The most distinctive residue of this site is a cysteine in a short loop, where a helix lined with small residues gives way to a strand that carries acidic ones. Around it lie alanines, a glycine and glutamines from the helix, and beyond them a sheet whose exposed edge mixes glutamates with hydrophobic side chains. The target is NapD, from Pseudomonadota, a chaperone that binds the signal peptide of the nitrate reductase NapA.

Target, NapD: MSHEQTEDEGYIGCIVGAVVQLKPDTATETGQQLAACAGVEIHGEDEQSRLVITMEAATSKAALKLTEQIQNMDGVLSVTPVYQHCEENQQQDQQGGWKWR

Starting binder, an antibody Fv: VH: QVQLLESGGKLVKPGGSLRLSCAASGFTFSDSAMIWIRQAPGKGLEWISYISLLGWEKIYADSLMGRFTISRDNAKNSLYLQMNSLRTEDTAVYYCARVSTEPIGGIPMKTGFKHWGQGTLVTVSS VL: DIVMTQSPLSLPVTPGEPASISCRSSQSLYRRYGPTWFEWYLQKPGQSPQLLIYLVSNRASGVPDRFSGSGSGTDFTLKISRVEAEDAGVYYCMQDTEFPITFGGGTKVEIK

Structure prediction before any mutation:
């Protein structure tokens, strides 16, 4: 697979890698629904109905919201983030910053 | 109304470089992955490259052998293709296209490449 | 790479008659955890391609109901129940189930 992470600076947003545990009895249907979500890519699977996914979102808050939406899907037992990388455009701010988490 | 407009195609000599642009309007550009597809004269469609919504993932056809770079500037609603070390077999009309989504059951689902630009012609010839 | 093979390469059709186009993939497009990303496109003379069918059988918005798609695994079919003059052009199948994205070689539909 010819995947390439950009070396260009300047992209704003978050990418989150996660492990998703699906209910075994509906795993095919749930996995197909998950794979079709905008911003979600499936990168791996195992025989225990676990999927490795990535999620892209414009902000860390949006990434958290997408994670919660996936956790609330019928047939999803858990979503466990395993890595995260965010680039945020820091605006000039009289109060001096932002918080991540 | 969704519109995509490619530009930058022209005659270049083998070994040359060229940058194509695709201007997008009528939708939120950062909500869509984008692709480049080319069509040599009298030939079929060939996928070239993919870029994710925010540019974290870029994928290329192996036939390009690392000579092309896809990029996007979401603040300018623009998609780019940098083409280096051009060869005569790169002669084609180059299209940009949008990976469309539709809400199905309240979830935005991918629905294929509904919106294409008109194409821009790149000719590589001595 | 998944090779997409279309047949026939050329299809002359009388207006009002049905037409059928076949596309065969070199590997199954079934995925346990993902849809079958299989699509049909039409390129009319002098125009950009336009999406007809996505996810094997779903008509894109604005596509007449005389177009239908079906299939699974490696075998896919586009049917036009009553061909009209504006249906002339080159039809392409495409898979996006795995990279690289690949297209069929095209089927030229001509109205006689």

Numbering runs sequentially along each chain, so it differs from the usual antibody schemes. The cysteine is C37, the helix before it includes A27 to A36, and the strand after it includes V40 to E45. Every structure and every outcome below is computed, judged at the predicted binding interface, and none is measured; whether any of these designs really binds is unknown.

The first trial makes three changes together, VH L53K + VL R32L + VL Y33K. L53 is in CDR-H2, and R32 and Y33 are in CDR-L1. The parent here is the starting binder, whose placement on the target is not predicted with confidence, so none of the three can be assigned a contact. The effect of the trio on binding is predicted to be detrimental, and the parent stays. The new side chains have no reliable placement either, so the contacts give no reason.

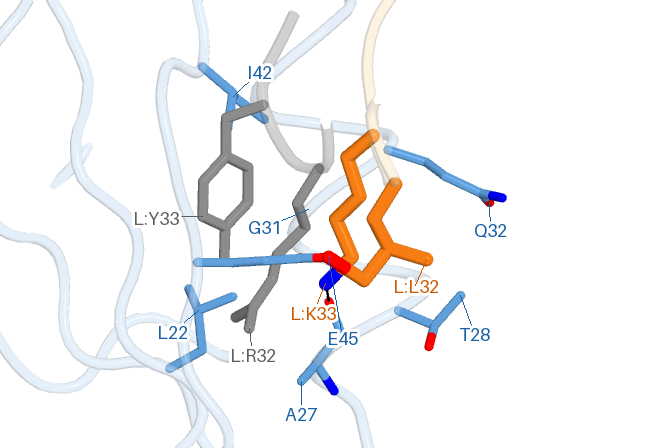
VL Y33K and R32L in close-up, with the old side chains in gray, the new ones in orange and target residues including A27, T28, Q32 and E45 in blue. In every panel, a dashed line is a polar contact in that particular model; the discussion ignores those that don't recur across predictions.

The next trial makes one change, VL G34S, also in CDR-L1. The parent is still the starting binder, so G34 has no dependable contact to describe. Should G34S be adopted, the target is expected to be held far more tightly, and it becomes the parent. The binder now settles into a confident predicted pose, in which the backbone of S34 hydrogen-bonds to the target's Q32. Glycine is the most flexible residue, so serine possibly steadies the loop.

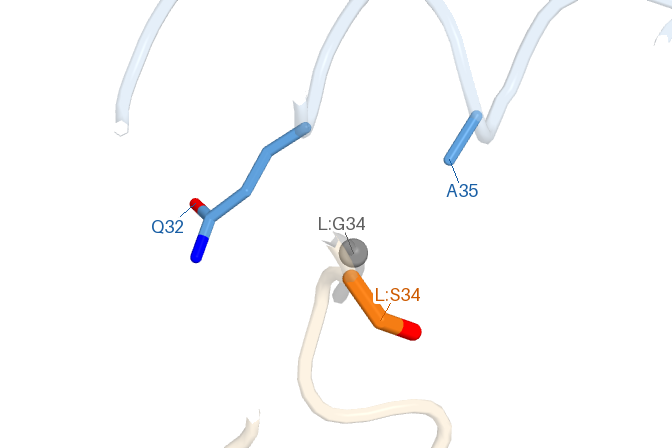
VL G34S in close-up, with the target's Q32 and A35.

With a pose to read, the trial of VL Y33H can start from real contacts. Y33 lies against the target's A27, T28, G31, E45 and L51, spanning helix and sheet. Logged: Y33H, predicted affinity for the target far worse. The parent stays. H33 keeps G31, E45 and L51 and gains a hydrogen bond to E45, while the neighboring R32 forms a salt bridge with E45, but contact with A27 and T28 is gone. Histidine is smaller and more polar than tyrosine, which probably suits this largely nonpolar patch less well.

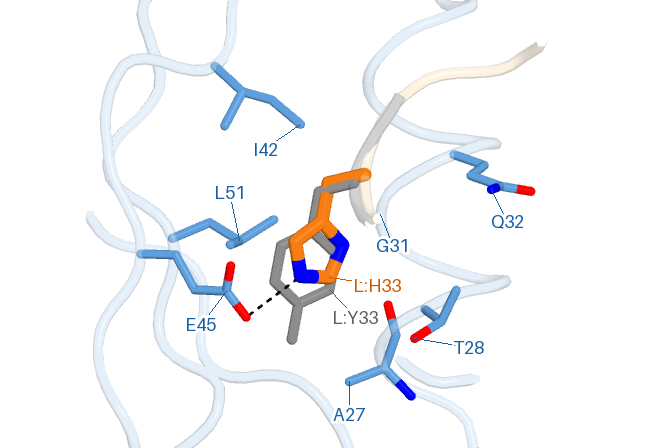
VL Y33H in close-up, with the target's A27, T28, G31, E45 and L51.

Next to it, VL R32S is tried. R32 hydrogen-bonds to the target's T28 through its side chain, also lies against T28, and hydrogen-bonds to Q32 through its backbone. Seemingly, the R32S variant's predicted affinity, compared with that of the parent, is lower, and the change is dropped. S32 has only faint contact with T28, Q32 and E45. Serine is probably too short to replace the reach of arginine.

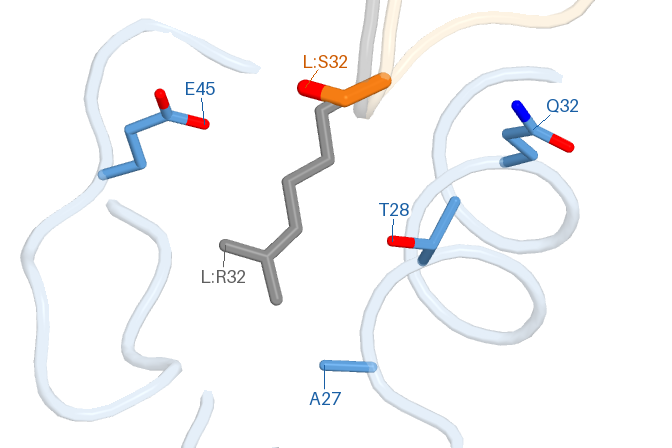
VL R32S in close-up, with the target's T28, Q32 and E45.

The trial then moves to CDR-H1, with VH D31P. D31 makes no steady contact with the target. Summed up in a word, D31P is predicted to be neutral, and the parent is kept. P31 grazes the target's A58, while M109 in CDR-H3 loses its contact with A36. Neither shift is large, in keeping with a position at the margin of the interface.

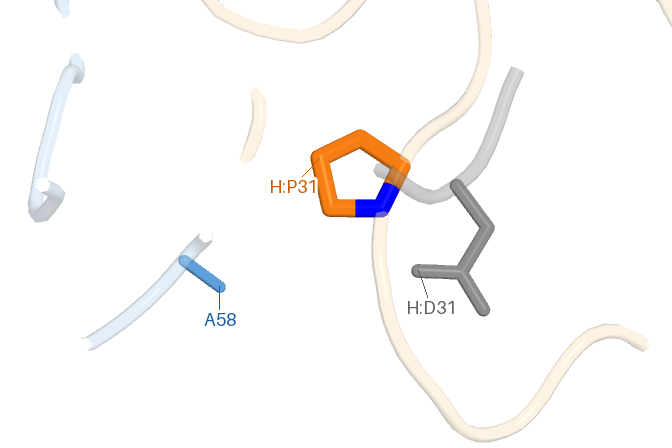
VH D31P in close-up, with the target's A58.

Three changes come together in VH Y50D + VH S52G + VL Y30S. Y50 and S52, both in CDR-H2, hydrogen-bond to the target's E41 and E56 respectively; Y30, in CDR-L1, only grazes T28 and Q32. Here the trio lowers predicted binding, and the parent stays. None of the new residues makes a steady contact. Nearby VH residues also lose ground: L53 leaves G39, L54 leaves A57 and W56 leaves E56, although P108 gains contact with A38. An aspartate facing E41 would bring like charges together, a plausible part of the cost, but the three changes cannot be separated.

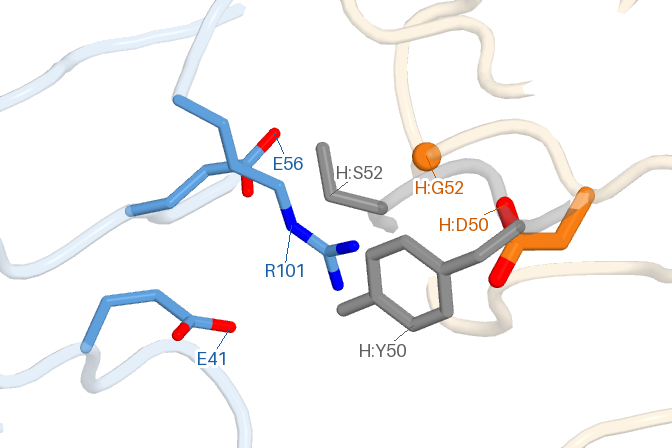
VH S52G and Y50D in close-up, with the target's E41 and E56.

A gentler change at the same position is VH Y50F, which removes only the hydroxyl from the tyrosine that hydrogen-bonds to E41. The effect of Y50F on binding is predicted to be roughly neutral, and the parent is kept. F50 makes no steady contact with the target. The hydrogen bond to E41 therefore appears to be worth little by itself, perhaps because it is exposed to water.

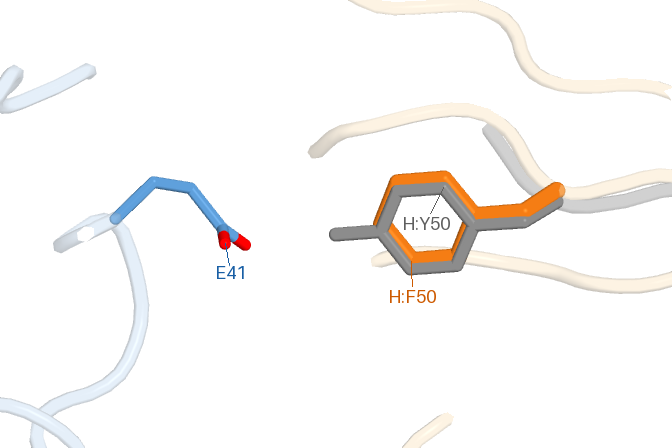
VH Y50F in close-up, with the target's E41.

In CDR-H3, the trial is VH P108F. P108 lies lightly against the target's A36, C37 and A38, the loop that holds the cysteine. Should P108F be adopted, the target is expected to be held more weakly, so the parent stays. Yet F108 forms a backbone-to-backbone hydrogen bond with A38, and the side chain of K110 reaches the backbone of V40. The contacts do not explain the loss; the bulk of phenylalanine may be hard to fit here.

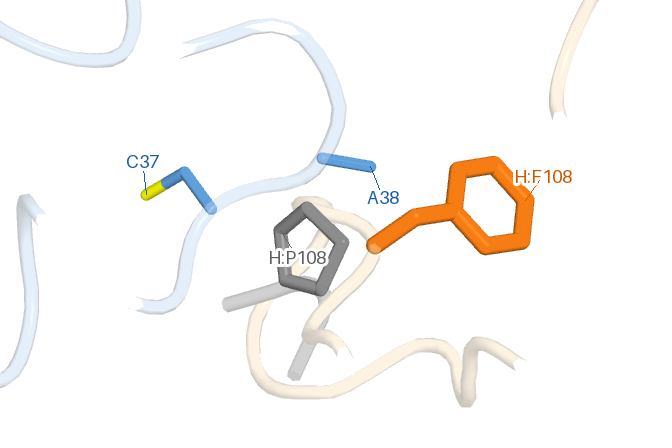
VH P108F in close-up, with the target's C37 and A38.

The trials return to CDR-L1 with VL Y33N. In the parent, Y33 still covers the target's A27, T28, G31, E45 and L51. Logged: Y33N, predicted affinity for the target far worse. The change is not carried forward. N33 cannot be placed with confidence, so no new contacts can be read. Asparagine is small, polar and without a ring, and probably cannot fill the space that tyrosine occupies.

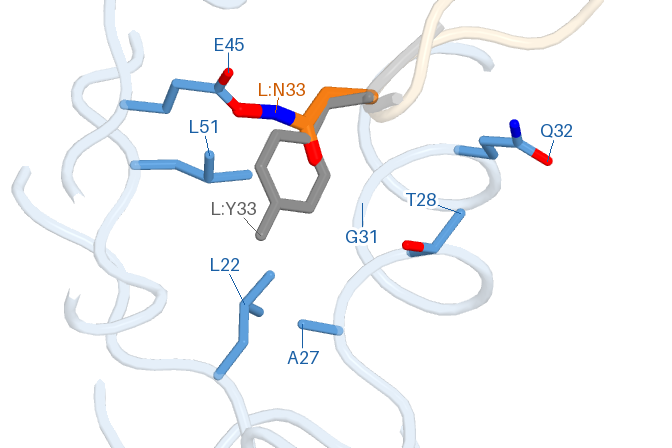
VL Y33N in close-up, with the target's A27, T28, G31, E45 and L51.

Another trio follows, VH D31L + VH K110A + VL S34G. D31 has no steady contact, K110 forms a backbone-to-backbone hydrogen bond with the target's A36, and S34 hydrogen-bonds to Q32 through its backbone. Seemingly, the predicted affinity of this variant, compared with that of the parent, is far lower, and the parent stays. Confidence in the pose is lost at all three positions. S34G alone would restore the starting binder, already predicted to be far weaker, so it could account for the fall; D31L and K110A cannot be judged from this trial.

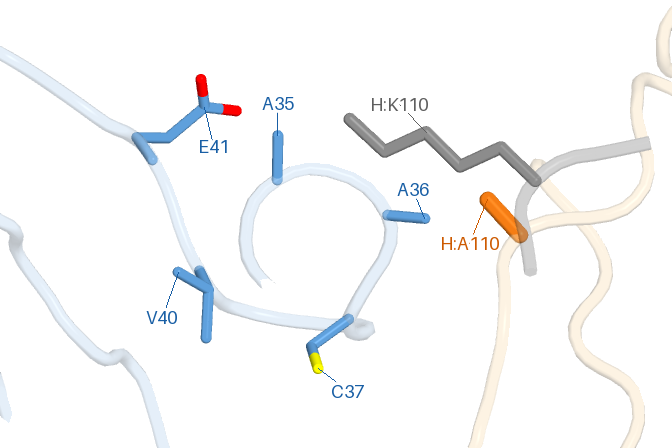
VH K110A in close-up, with the target's A35, A36, C37, V40 and E41.

The next trial joins VH L54F + VH W56H + VL R31Y. In CDR-H2, L54 lies against the target's E56 and A57 and hydrogen-bonds to E56 through its backbone, while W56 covers H3, I15, E56 and H85. In CDR-L1, R31 hydrogen-bonds to Q32 through its backbone. In a word, the combination is predicted to be neutral, and the parent is kept. F54 reaches further, to I12, G13 and A58, and keeps its other contacts. H56 hydrogen-bonds to Y11 and E56 but no longer touches H3 or H85. Y31 keeps its backbone hydrogen bond. Gains and losses may be offsetting one another, which this trial cannot show.

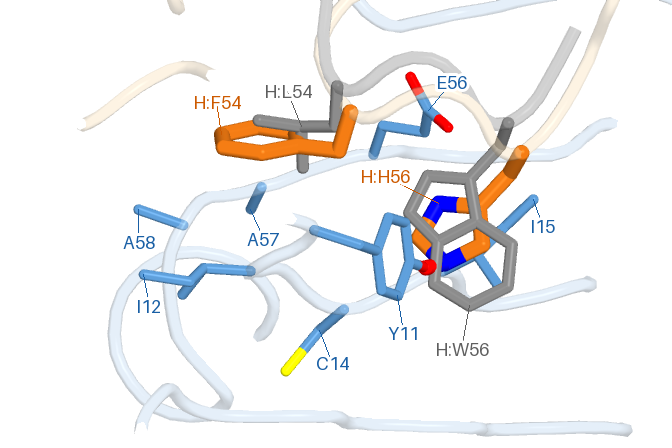
VH W56H and L54F in close-up, with the target's Y11, I12, I15, E56, A57 and A58.

One of those changes is then tried alone, VH L54F. The parent still has L54, in contact with E56 and A57 and held to E56 by a backbone hydrogen bond. Here L54F raises predicted binding, and it joins the parent. F54 keeps those contacts and adds G13 and A58. The larger, flat ring probably covers more of this shallow surface than leucine can.

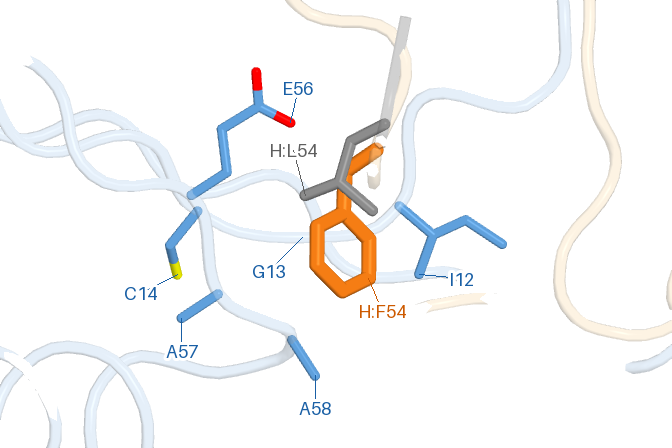
VH L54F in close-up, with the target's G13, E56, A57 and A58.

Two residues along, the trial is VH W56F. W56 lies across the target's G13, C14, I15, E56, H85 and E87, on the face of the sheet. The effect of W56F on binding is predicted to be favorable, and the change is carried forward. F56 touches the same six residues, so the contacts do not explain the gain. They do suggest that the smaller aromatic ring is enough for this patch.

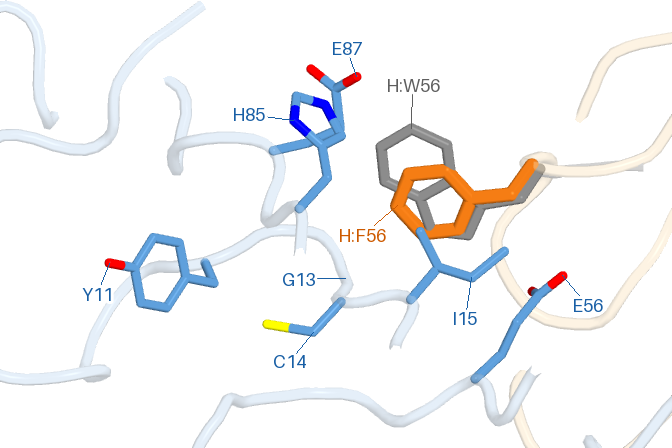
VH W56F in close-up, with the target's G13, C14, I15, E56, H85 and E87.

Back in CDR-H1, the trial is VH D31K, which reverses a charge. D31 now has a faint contact with the target's A38. Should D31K be adopted, the target is expected to be held more weakly, and the parent stays. K31 makes no steady contact. Losing so slight a touch hardly accounts for the result, which the contacts leave open.

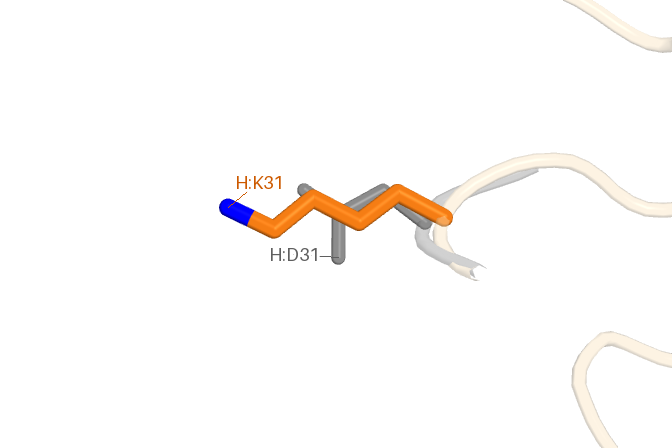
VH D31K in close-up, with no target residue near enough to be drawn.

Three changes are then combined, VH L53K + VH I107L + VL Y33H. L53 lies against the target's G39, I107 in CDR-H3 against C37 and Q69, and Y33 against its usual five residues. Logged: the trio, predicted affinity for the target far worse. None is carried forward. K53 stays on G39, L107 adds M73, and H33 hydrogen-bonds to E45 and to the backbone of A27. P108 and K110 both gain contact with A38, but H33 no longer touches T28, and R32 loses both its hydrogen bond to T28 and its contact there. Y33H alone was already predicted to be far worse, so it may well dominate; the other two cannot be judged.

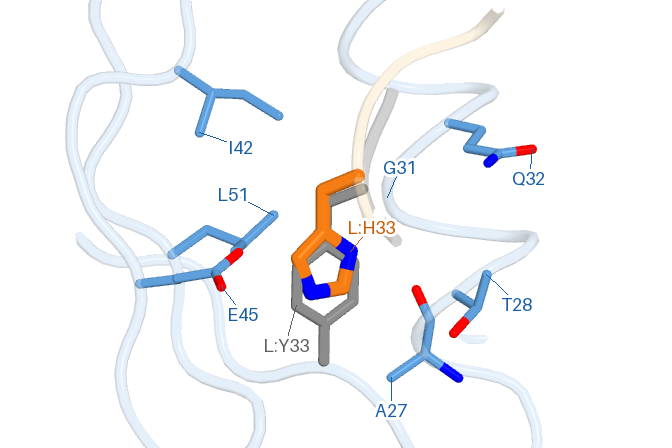
VL Y33H in close-up, with the target's A27, G31, E45 and L51.

A last variant at that tyrosine, VL Y33F, removes only its hydroxyl. Y33 touches A27, T28, G31, E45 and L51 as before. Seemingly, the predicted affinity of Y33F, compared with that of the parent, is about the same, and the parent is kept. F33 touches the same five residues. Elsewhere K110 gains contact with A38 and Y50 loses its hydrogen bond to E41. The ring, not the hydroxyl, appears to do the work here.

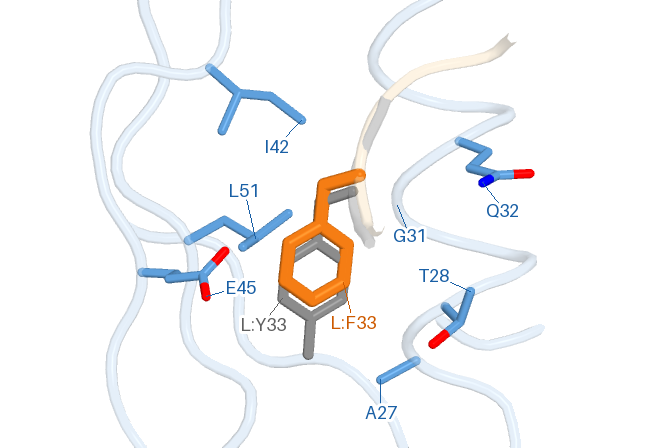
VL Y33F in close-up, with the target's A27, T28, G31, E45 and L51.

The final trial makes three changes, VH E57R + VH V99G + VL A60D. E57, in CDR-H2, sits close to the target's E41, like charge beside like charge. V99 in CDR-H3 and A60 in CDR-L2 make no steady contact. In a word, the combination is predicted to be better, and all three changes are carried forward. R57 lies against E41 and forms a salt bridge with it, while L53 and K110 gain contact with A38. Replacing repulsion with attraction is a likely reason, but the trio was not separated, and G99 and D60 still touch nothing steadily.

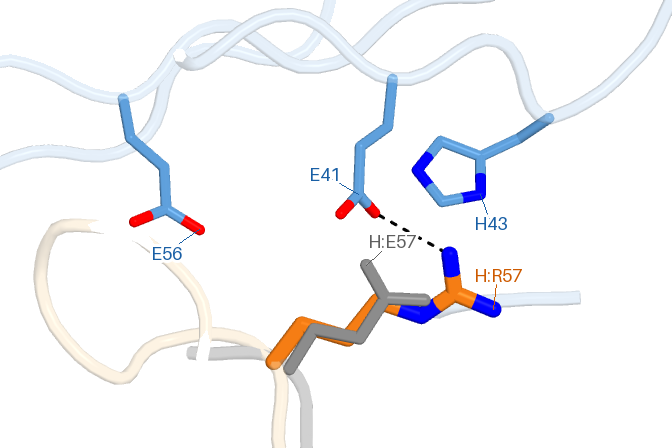
VH E57R in close-up, with the target's E41, H43 and E56.

This last variant is the overall best, predicted to be far better than the starting binder and with a confident predicted interface. It carries VL G34S, VH L54F, VH W56F, VH E57R, VH V99G and VL A60D.

Final binder: VH: QVQLLESGGKLVKPGGSLRLSCAASGFTFSDSAMIWIRQAPGKGLEWISYISLFGFRKIYADSLMGRFTISRDNAKNSLYLQMNSLRTEDTAVYYCARGSTEPIGGIPMKTGFKHWGQGTLVTVSS VL: DIVMTQSPLSLPVTPGEPASISCRSSQSLYRRYSPTWFEWYLQKPGQSPQLLIYLVSNRDSGVPDRFSGSGSGTDFTLKISRVEAEDAGVYYCMQDTEFPITFGGGTKVEIK

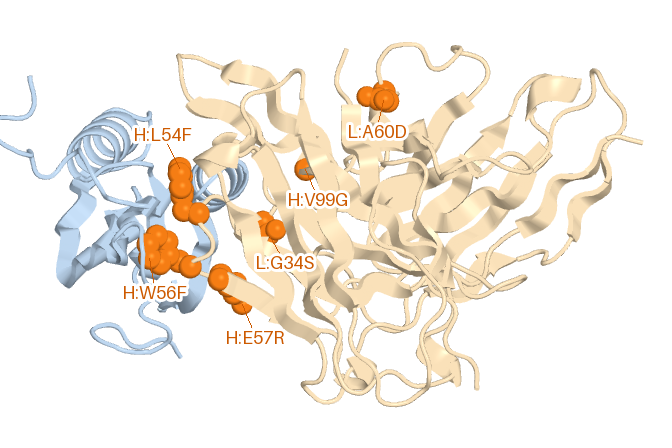
The whole final complex, with the target in pale blue, the binder in pale orange, and the side chains that differ from the start as orange spheres.

The predictions favor a binder that grips this target from two sides. On the helix, VL 33 needs a large aromatic ring with little polarity: tyrosine and phenylalanine serve about equally, while histidine and asparagine are predicted to cost a great deal. VL 32 favors a long side chain such as arginine that can reach T28, and serine falls short. VL 34 favors serine over glycine, the one single change that brings a confident pose.

On the sheet, VH 54 and 56 favor phenylalanine, which spreads over G13, E56 and their neighbors. Beside E41, the predictions favor a positive charge at VH 57, though that gain came with two other changes. An acidic residue at VH 50 looks unwise for the same reason, again from a combined trial, while the tyrosine hydroxyl there seems dispensable.

Around C37, the surface is small and tight. VH I107, P108, M109 and K110 meet it with modest side chains and backbone hydrogen bonds, and phenylalanine at 108 is predicted to hurt. VH 31 lies at the edge: proline is tolerated, lysine is not favored, and little seems to be gained there. Above all, an added hydrogen bond should not be bought with lost aromatic cover, as histidine at VL 33 shows in these predictions.